User: What surface of the target does this nanobody cover? The target is an antitoxin Xre/MbcA/ParS-like toxin-binding domain-containing protein from Mesorhizobium.

Target: MNSPTRGALALDNLELRDRFVSEVPQLTSAEIGAQAGLKTKNPYATAARWKKAGNIFSVQHRGKEYFPAFQFREGRPHPTIKKALGALPPRLSAWQRAFWFMSTNGWLADKAPADMLDDPQSIIAAAEREGEEVVG

Starting nanobody: QVQLQESGGGLVQAGGSLRLSCAASGNISLINHMGWYRQAPGKEREFVAAIYLSGTTYYADSVKGRFTISRDNAKNTVYLQMNSLKPEDTAVYYCASIFRFYWGQGTQVTVSS

Backbone model:
Amino acid sequence: MNSPTRGALALDNLELRDRFVSEVPQLTSAEIGAQAGLKTKNPYATAARWKKAGNIFSVQHRGKEYFPAFQFREGRPHPTIKKALGALPPRLSAWQRAFWFMSTNGWLADKAPADMLDDPQSIIAAAEREGEEVVG
Amino acid sequence: QVQLQESGGGLVQAGGSLRLSCAASGNISLINHMGWYRQAPGKEREFVAAIYLSGTTYYADSVKGRFTISRDNAKNTVYLQMNSLKPEDTAVYYCASIFRFYWGQGTQVTVSS
Repeated sequence: MNSPTRGALALDNLELRDRFVSEVPQLTSAEIGAQAGLKTKNPYATAARWKKAGNIFSVQHRGKEYFPAFQFREGRPHPTIKKALGALPPRLSAWQRAFWFMSTNGWLADKAPADMLDDPQSIIAAAEREGEEVVG
Repeated sequence: QVQLQESGGGLVQAGGSLRLSCAASGNISLINHMGWYRQAPGKEREFVAAIYLSGTTYYADSVKGRFTISRDNAKNTVYLQMNSLKPEDTAVYYCASIFRFYWGQGTQVTVSS
């Protein structure tokens, strides 16, 4: 009866979003540009380009855009982020993706995907499991 | 459930150093990513530093280069080494399991000029 993705959907509420933004390290678009160290005139261009390319994702909360910091290694997107985003069901909202990365996952031996970025095969398999809702 | 206990706070002169410790006990599998937060009187609690199970660390801009977060997984303990302390670092410091809702009770750090 319960689908593998129900936990992520059930977690998507305003109080949980407030807690996510306050507890999980976040970057703004300007901070991403500064950490990247690329020579651009627009401090927001790097984040916008990476987001459009599917290399990172953001969440919107109370009128402001936040980028969870776990996505970055040495000022650059971790390559596993793009792979995980591509493997997750496209129906998931940005907030459901954010919660998925930070929540313990039974397919990952009760670790959170954010802690497993150096194991892309396990991340991809776990992300694909989110799409395995059986008609029924 | 997890219990988190901070220690190492105190009074120090500006320019000095302190090392905070956060000892975790209970169901250790629930404490993969850990953070330090602080709250000064009349201000909102703010992020200080985080360390993930992978060893990756993050810092608030106000503490970069002065504070270092580390962990000893054998002791289930997270540390915050605070160097070059300033009066604006005065706060109650809390350790927490990030997004897992376990918080310590806090340790006071007071930096005098």

Model: It covers a patch of helices and loops, where the target's hydrophobic L16, F20, V24, P25, F70 and M102 lie among the charged R19, E23, R73, K111 and D115. The binder meets it with all three CDR loops and part of its framework. Numbering is sequential along each chain, with no antibody scheme. All structures and outcomes here are model predictions, unverified by experiment.

User: Each step mutates the reference, meaning the best binder so far. Identify the impact of F101A on binding strength.

Model: Predicted binding strength decreases. In CDR3, F101 lies against the target's L16 and R19, whereas alanine only grazes R19. The ring probably supplies cover that a methyl group cannot.

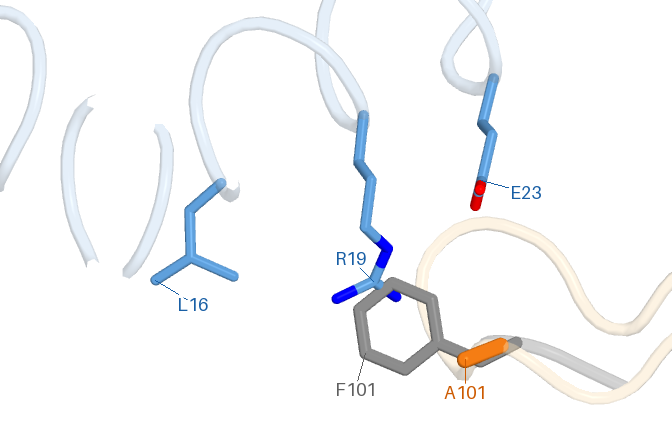
F101A beside target L16, R19 and E23, with the old side chain gray, the new one orange and target residues blue. Dashes in these pictures mark polar contacts in a single prediction; only those that persist from model to model count as bonds in the text.

User: Estimate whether Y58R improves, impairs or maintains binding.

Model: It likely impairs it severely. Y58, in CDR2, rests on the target's P25, A69 and F70 and hydrogen-bonds to the A69 backbone. The arginine variant cannot be placed reliably, perhaps because a flexible, charged chain suits this nonpolar patch poorly.

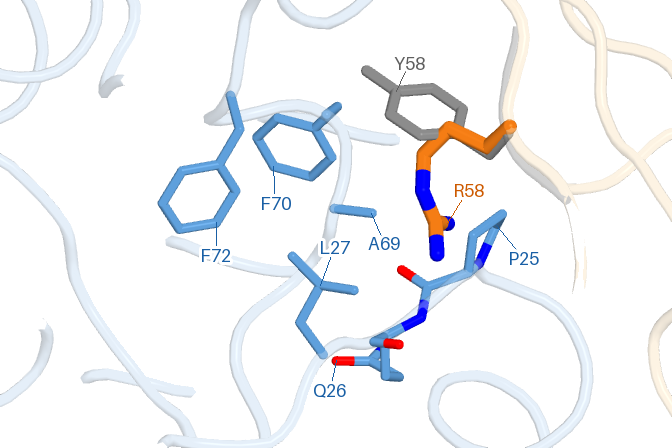
Y58R laid onto the earlier pose, near target P25, A69 and F70.

User: Does Y58W+I98H tend to improve or spoil binding?

Model: It is predicted to spoil it badly, leaving no dependable pose. Tryptophan enlarges the ring at 58, while histidine puts a polar ring where CDR3's I98 meets the target's E23 and V24. Either could be responsible.

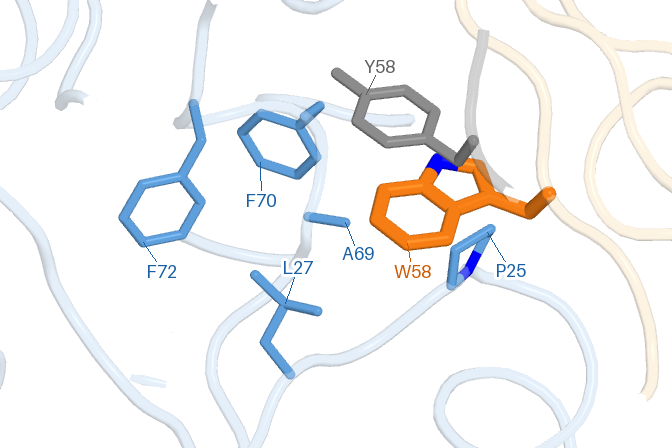
Y58W near target P25, A69 and F70.

User: What happens to binding in the S97D+F101Y variant?

Model: It likely stays put, although the modelled pose changes. In CDR3, S97 brushes the target's E23, while aspartate finds no lasting partner. Residue 101 leaves L16 and R19 for the target's R73. A different pose says little about either mutation in the original one, and the reference stands.

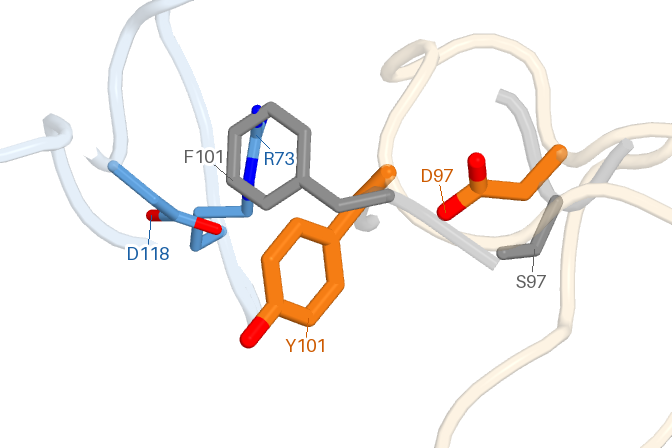
S97D+F101Y with the old binder laid onto the new pose, showing target R73 and D118.

User: Say whether R100T raises binding.

Model: It does in the prediction, and becomes the reference. CDR3's R100 only skims the target's E23 and T104. With threonine, the backbone there hydrogen-bonds to the target's R19, and the binder's F99 also reaches R19, though F101 loses L16. Removing a long, positive side chain may let the loop settle beside that arginine.

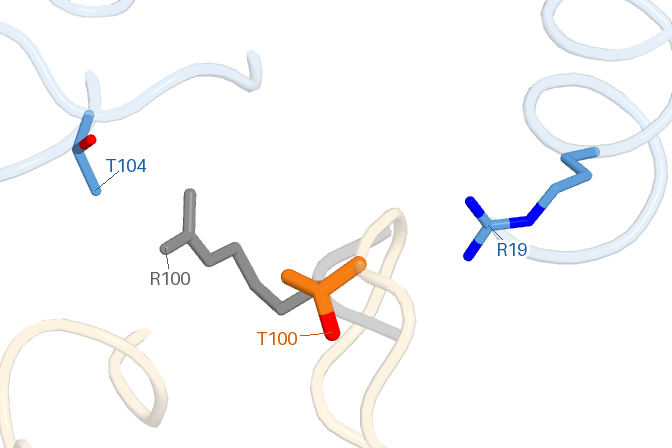
R100T with target R19 and T104.

User: What is the impact of N32H on binding strength?

Model: Predicted strength is essentially unaffected, so N32 stays. This CDR1 asparagine lightly touches the target's D110, K111, A112 and D115. Histidine sits more firmly against K111 and D115. Meanwhile I98 trades the target's E23 for M102 and F101 loses R19, so the changes may cancel.

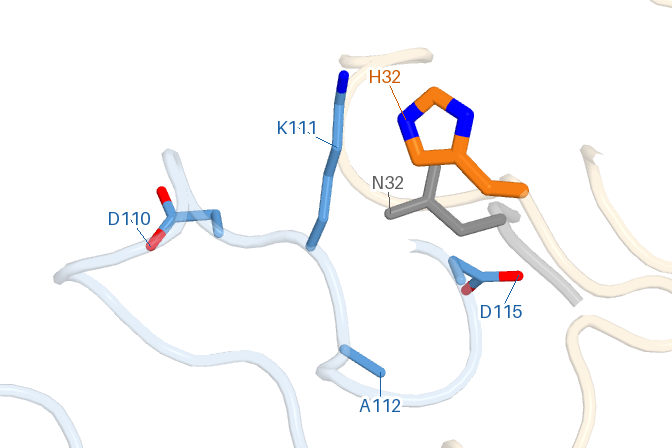
N32H with target D110, K111, A112 and D115.

User: Estimate the effect of N32R.

Model: It likely impairs binding greatly, and the model settles on no trustworthy arrangement. The target's D110 and D115 might seem good partners for arginine, but K111 is also close. Length or charge repulsion could be the trouble.

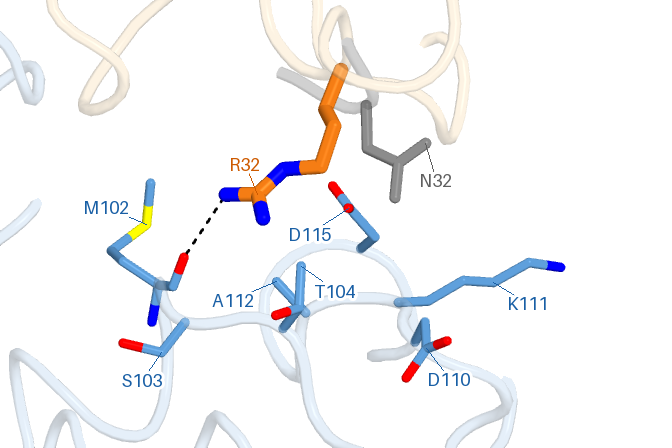
N32R near target D110, K111, A112 and D115.

User: Does N32K tend to improve or spoil it?

Model: It is expected to spoil it badly, again without a reliable pose. Since histidine is tolerated while lysine and arginine are not, I infer that this edge of the site disfavors long, positive side chains.

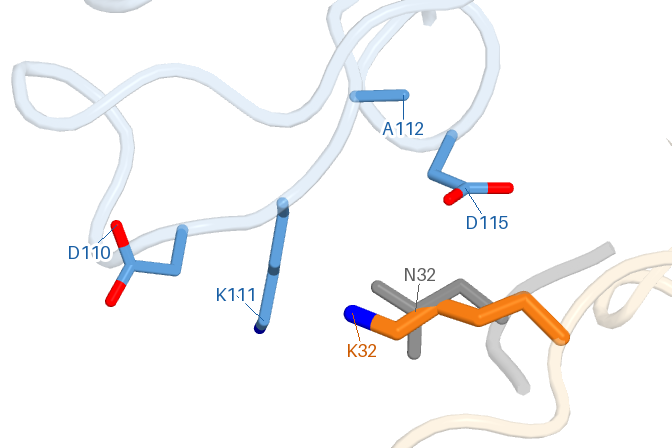
N32K near target D110, K111, A112 and D115.

User: What happens with Y58F+F99M?

Model: Binding likely goes up, and both mutations join R100T in the reference. F58 gives up the hydrogen bond to the target's A69, but keeps nonpolar contact with P25 and A69 and picks up F70, which the binder's Y52 loses. In CDR3, methionine retains the target's R19, F20 and V24 and the backbone bond to E23, while letting go of the target's L16, F99 and M102. The contacts don't clearly explain the gain, and neither mutation can take sole credit.

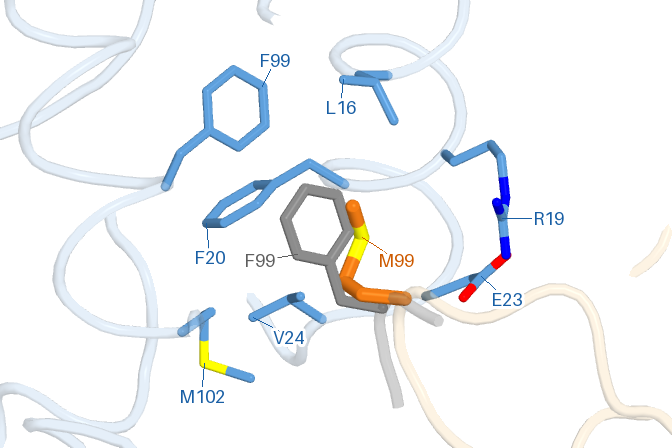
F99M among target L16, R19, F20, E23, V24, F99 and M102.

User: Say whether A50M raises binding.

Model: It doesn't; predicted binding falls steeply. Both residues at this CDR2 position touch the target's P25. With methionine, however, H33 and the L53 backbone lose their hydrogen bonds to the target's D115, and L53 leaves K111. Y52 and S54 gain contact with D115, and M99 with the target's M102, but apparently not enough to compensate. The added bulk may shift the binder.

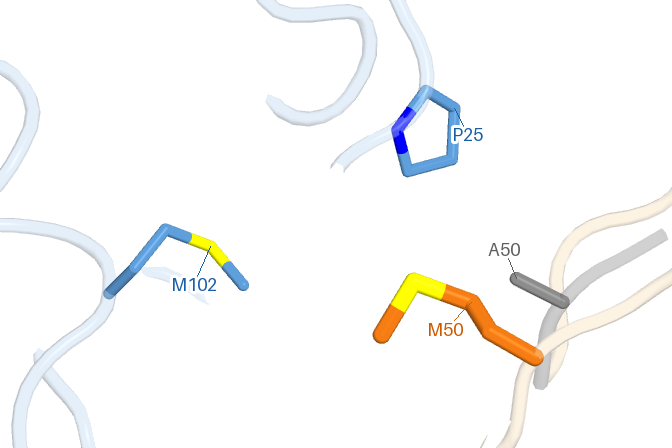
A50M with target P25 and M102.

User: Identify the impact of L53F.

Model: Modelled binding strength decreases sharply. L53, in CDR2, nestles against the target's K111 and D115. Phenylalanine keeps K111 and the backbone bond to D115, but loses the snug fit against D115. Yet S54 gains hydrogen bonds to D115 and Y52 regains the target's F70, so the contacts hardly explain so large a drop.

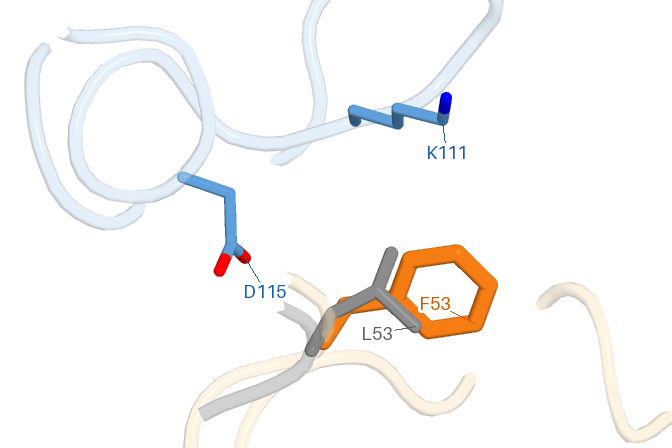
L53F with target K111 and D115.

User: Would you estimate that I98T improves, impairs or maintains binding?

Model: It likely impairs it greatly. Threonine still touches the target's E23 and V24, while A50 loses the target's P25 and Y52 gains F70. A smaller, polar side chain probably makes a poorer partner for the hydrophobic V24.

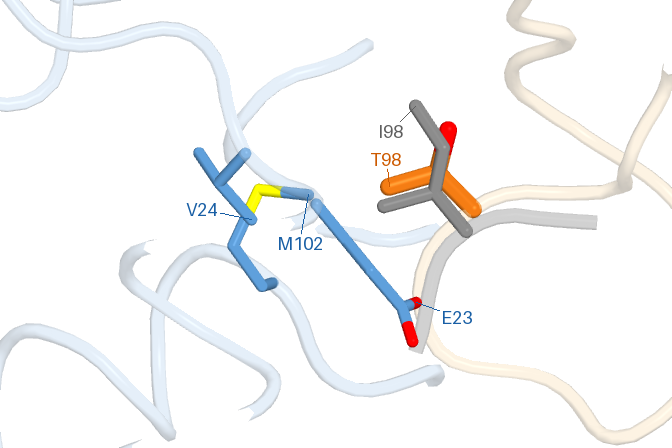
I98T with target E23, V24 and M102.

User: Does Y52F+I98V tend to improve or spoil binding?

Model: The prediction is that it spoils it badly. In CDR2, Y52 touches the target's M102, and phenylalanine adds F70 and A114. Valine keeps isoleucine's partners, E23 and V24. The contacts don't account for the loss. The missing hydroxyl or the shorter side chain at 98 could matter, the latter echoing I98T.

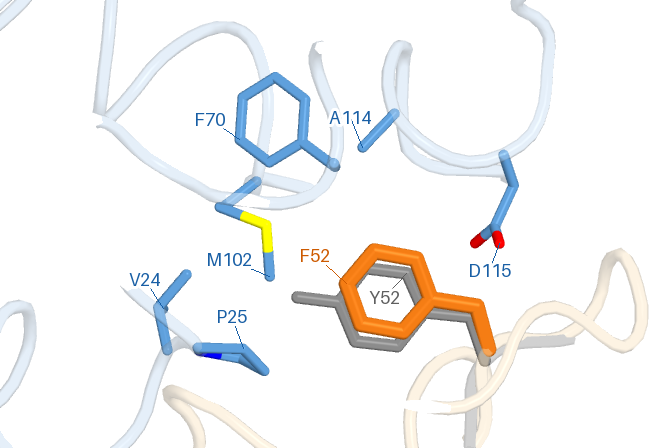
Y52F near target F70, M102 and A114.

User: What happens to binding with Y52I+F58Y?

Model: It likely goes down a long way, with no credible pose. Isoleucine replaces the ring lying against the target's M102, and 58 regains its hydroxyl. Earlier references accommodate Y58, so I suspect Y52I, though this pair cannot prove it.

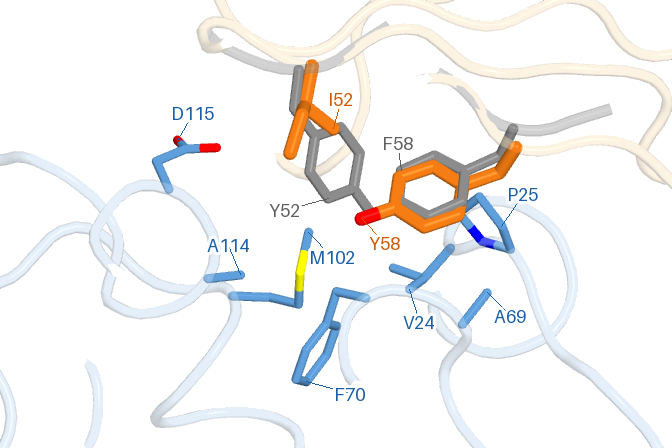
Y52I+F58Y near target P25, A69, F70 and M102.

User: Say whether T56Q raises binding.

Model: It does in the model, and enters the reference. In CDR2, T56 by now has only glancing contact with the target's R73. Glutamine lies along F70 and R73 and hydrogen-bonds to both R73 and the F72 backbone. The binder's S54 also gains a backbone bond to the target's D115. The longer reach and an amide that can both donate and accept hydrogen bonds plausibly explain the gain.

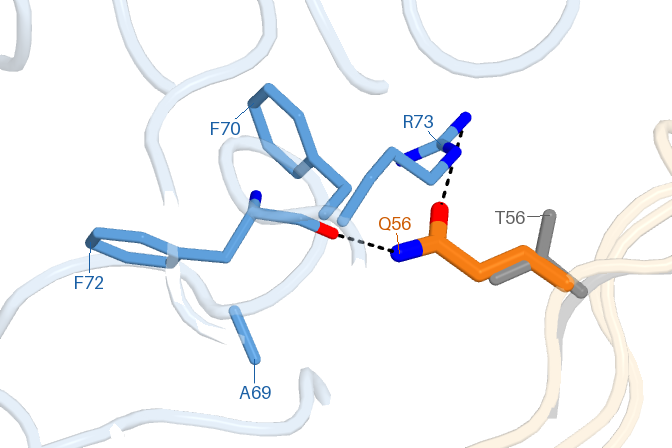
T56Q with target A69, F70, F72 and R73.

User: What impact does S97G have?

Model: Predicted binding strength is about unchanged, so S97 remains. Serine and glycine both just brush the target's E23. Y52 gains the target's P25 and M99 gains E23, while Q56 loses F70 and F101 loses R19. The serine side chain seems to contribute little.

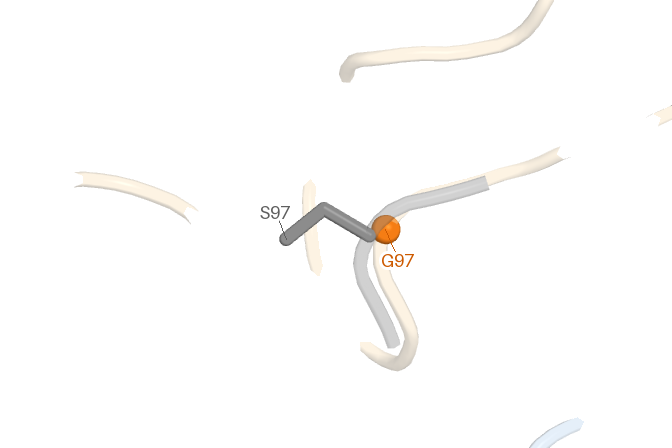
S97G, with no target residue close enough to be drawn.

User: Estimate what I98Y+T100Q does to binding.

Model: It likely impairs it severely, and the binder's placement becomes uncertain. Both side chains grow, one beside the target's E23 and V24, the other where the backbone bonds to R19. Crowding of CDR3 is plausible, but the two effects cannot be separated.

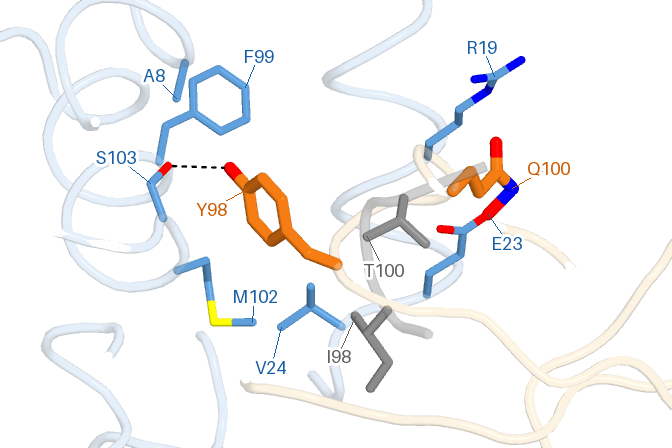
I98Y+T100Q near target R19, E23, V24 and M102.

User: Does A50Y tend to improve or spoil binding?

Model: It tends to spoil it in the prediction. Tyrosine still meets the target's P25, but H33 loses the target's D115, as does the S54 backbone. Instead, H33 and N32 bond to the target's backbone at M102 and D110 respectively, and Y52 reaches A114. Tyrosine costs less than methionine, so size alone is not the explanation, but both break the H33 bond to D115.

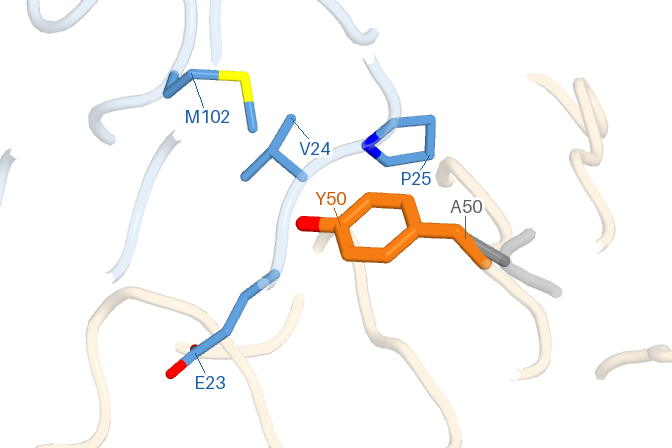
A50Y with target E23, V24, P25 and M102.

User: Which design comes out best overall?

Model: The one carrying T56Q+Y58F+F99M+R100T. It is predicted to bind far better than the starting nanobody, and its interface is modelled with confidence.

Final nanobody: QVQLQESGGGLVQAGGSLRLSCAASGNISLINHMGWYRQAPGKEREFVAAIYLSGQTFYADSVKGRFTISRDNAKNTVYLQMNSLKPEDTAVYYCASIMTFYWGQGTQVTVSS

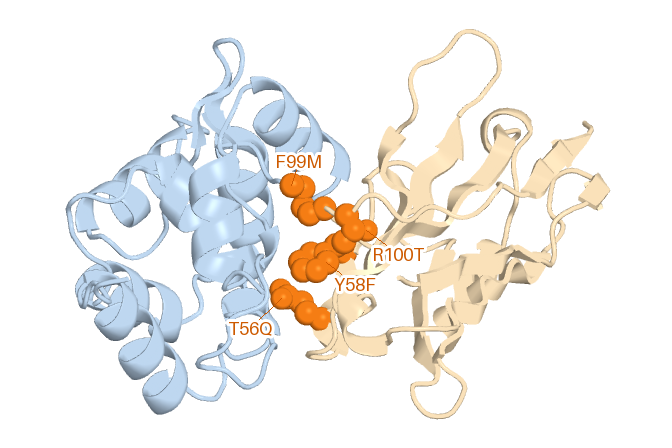
The final complex, with the target pale blue, the binder pale orange and the side chains that differ from the start as orange spheres.

User: So what does this target want from a binder?

Model: The predictions favor a close nonpolar fit bordered by hydrogen bonds. The target's P25 is covered by the binder's F47, a small A50 and F58, whose ring also meets A69 and F70. Y52 lies against the target's F70 and M102. In CDR3, the favored residues are isoleucine at 98 against V24, methionine at 99 over L16, R19, F20 and V24, and a ring at 101 beside R19. The support for F58 and M99 applies to them as a pair.

Around these, the target's D115 takes hydrogen bonds from H33 and the backbones of L53 and S54. Its E23 is held by the framework's Y37 and W103 and the M99 backbone. The model prefers glutamine at 56 to reach the target's F72 and R73, and threonine over arginine at 100, where the backbone bonds to R19.

The predictions argue against long positive side chains at 32, arginine at 58, bulk at 50, phenylalanine at 53 and alanine at 101. Every variant that replaces I98 or Y52 also fares much worse, though only I98T is seen alone. Extra contacts are not enough in themselves, and mutations that disturb the bond between H33 and the target's D115 are best avoided.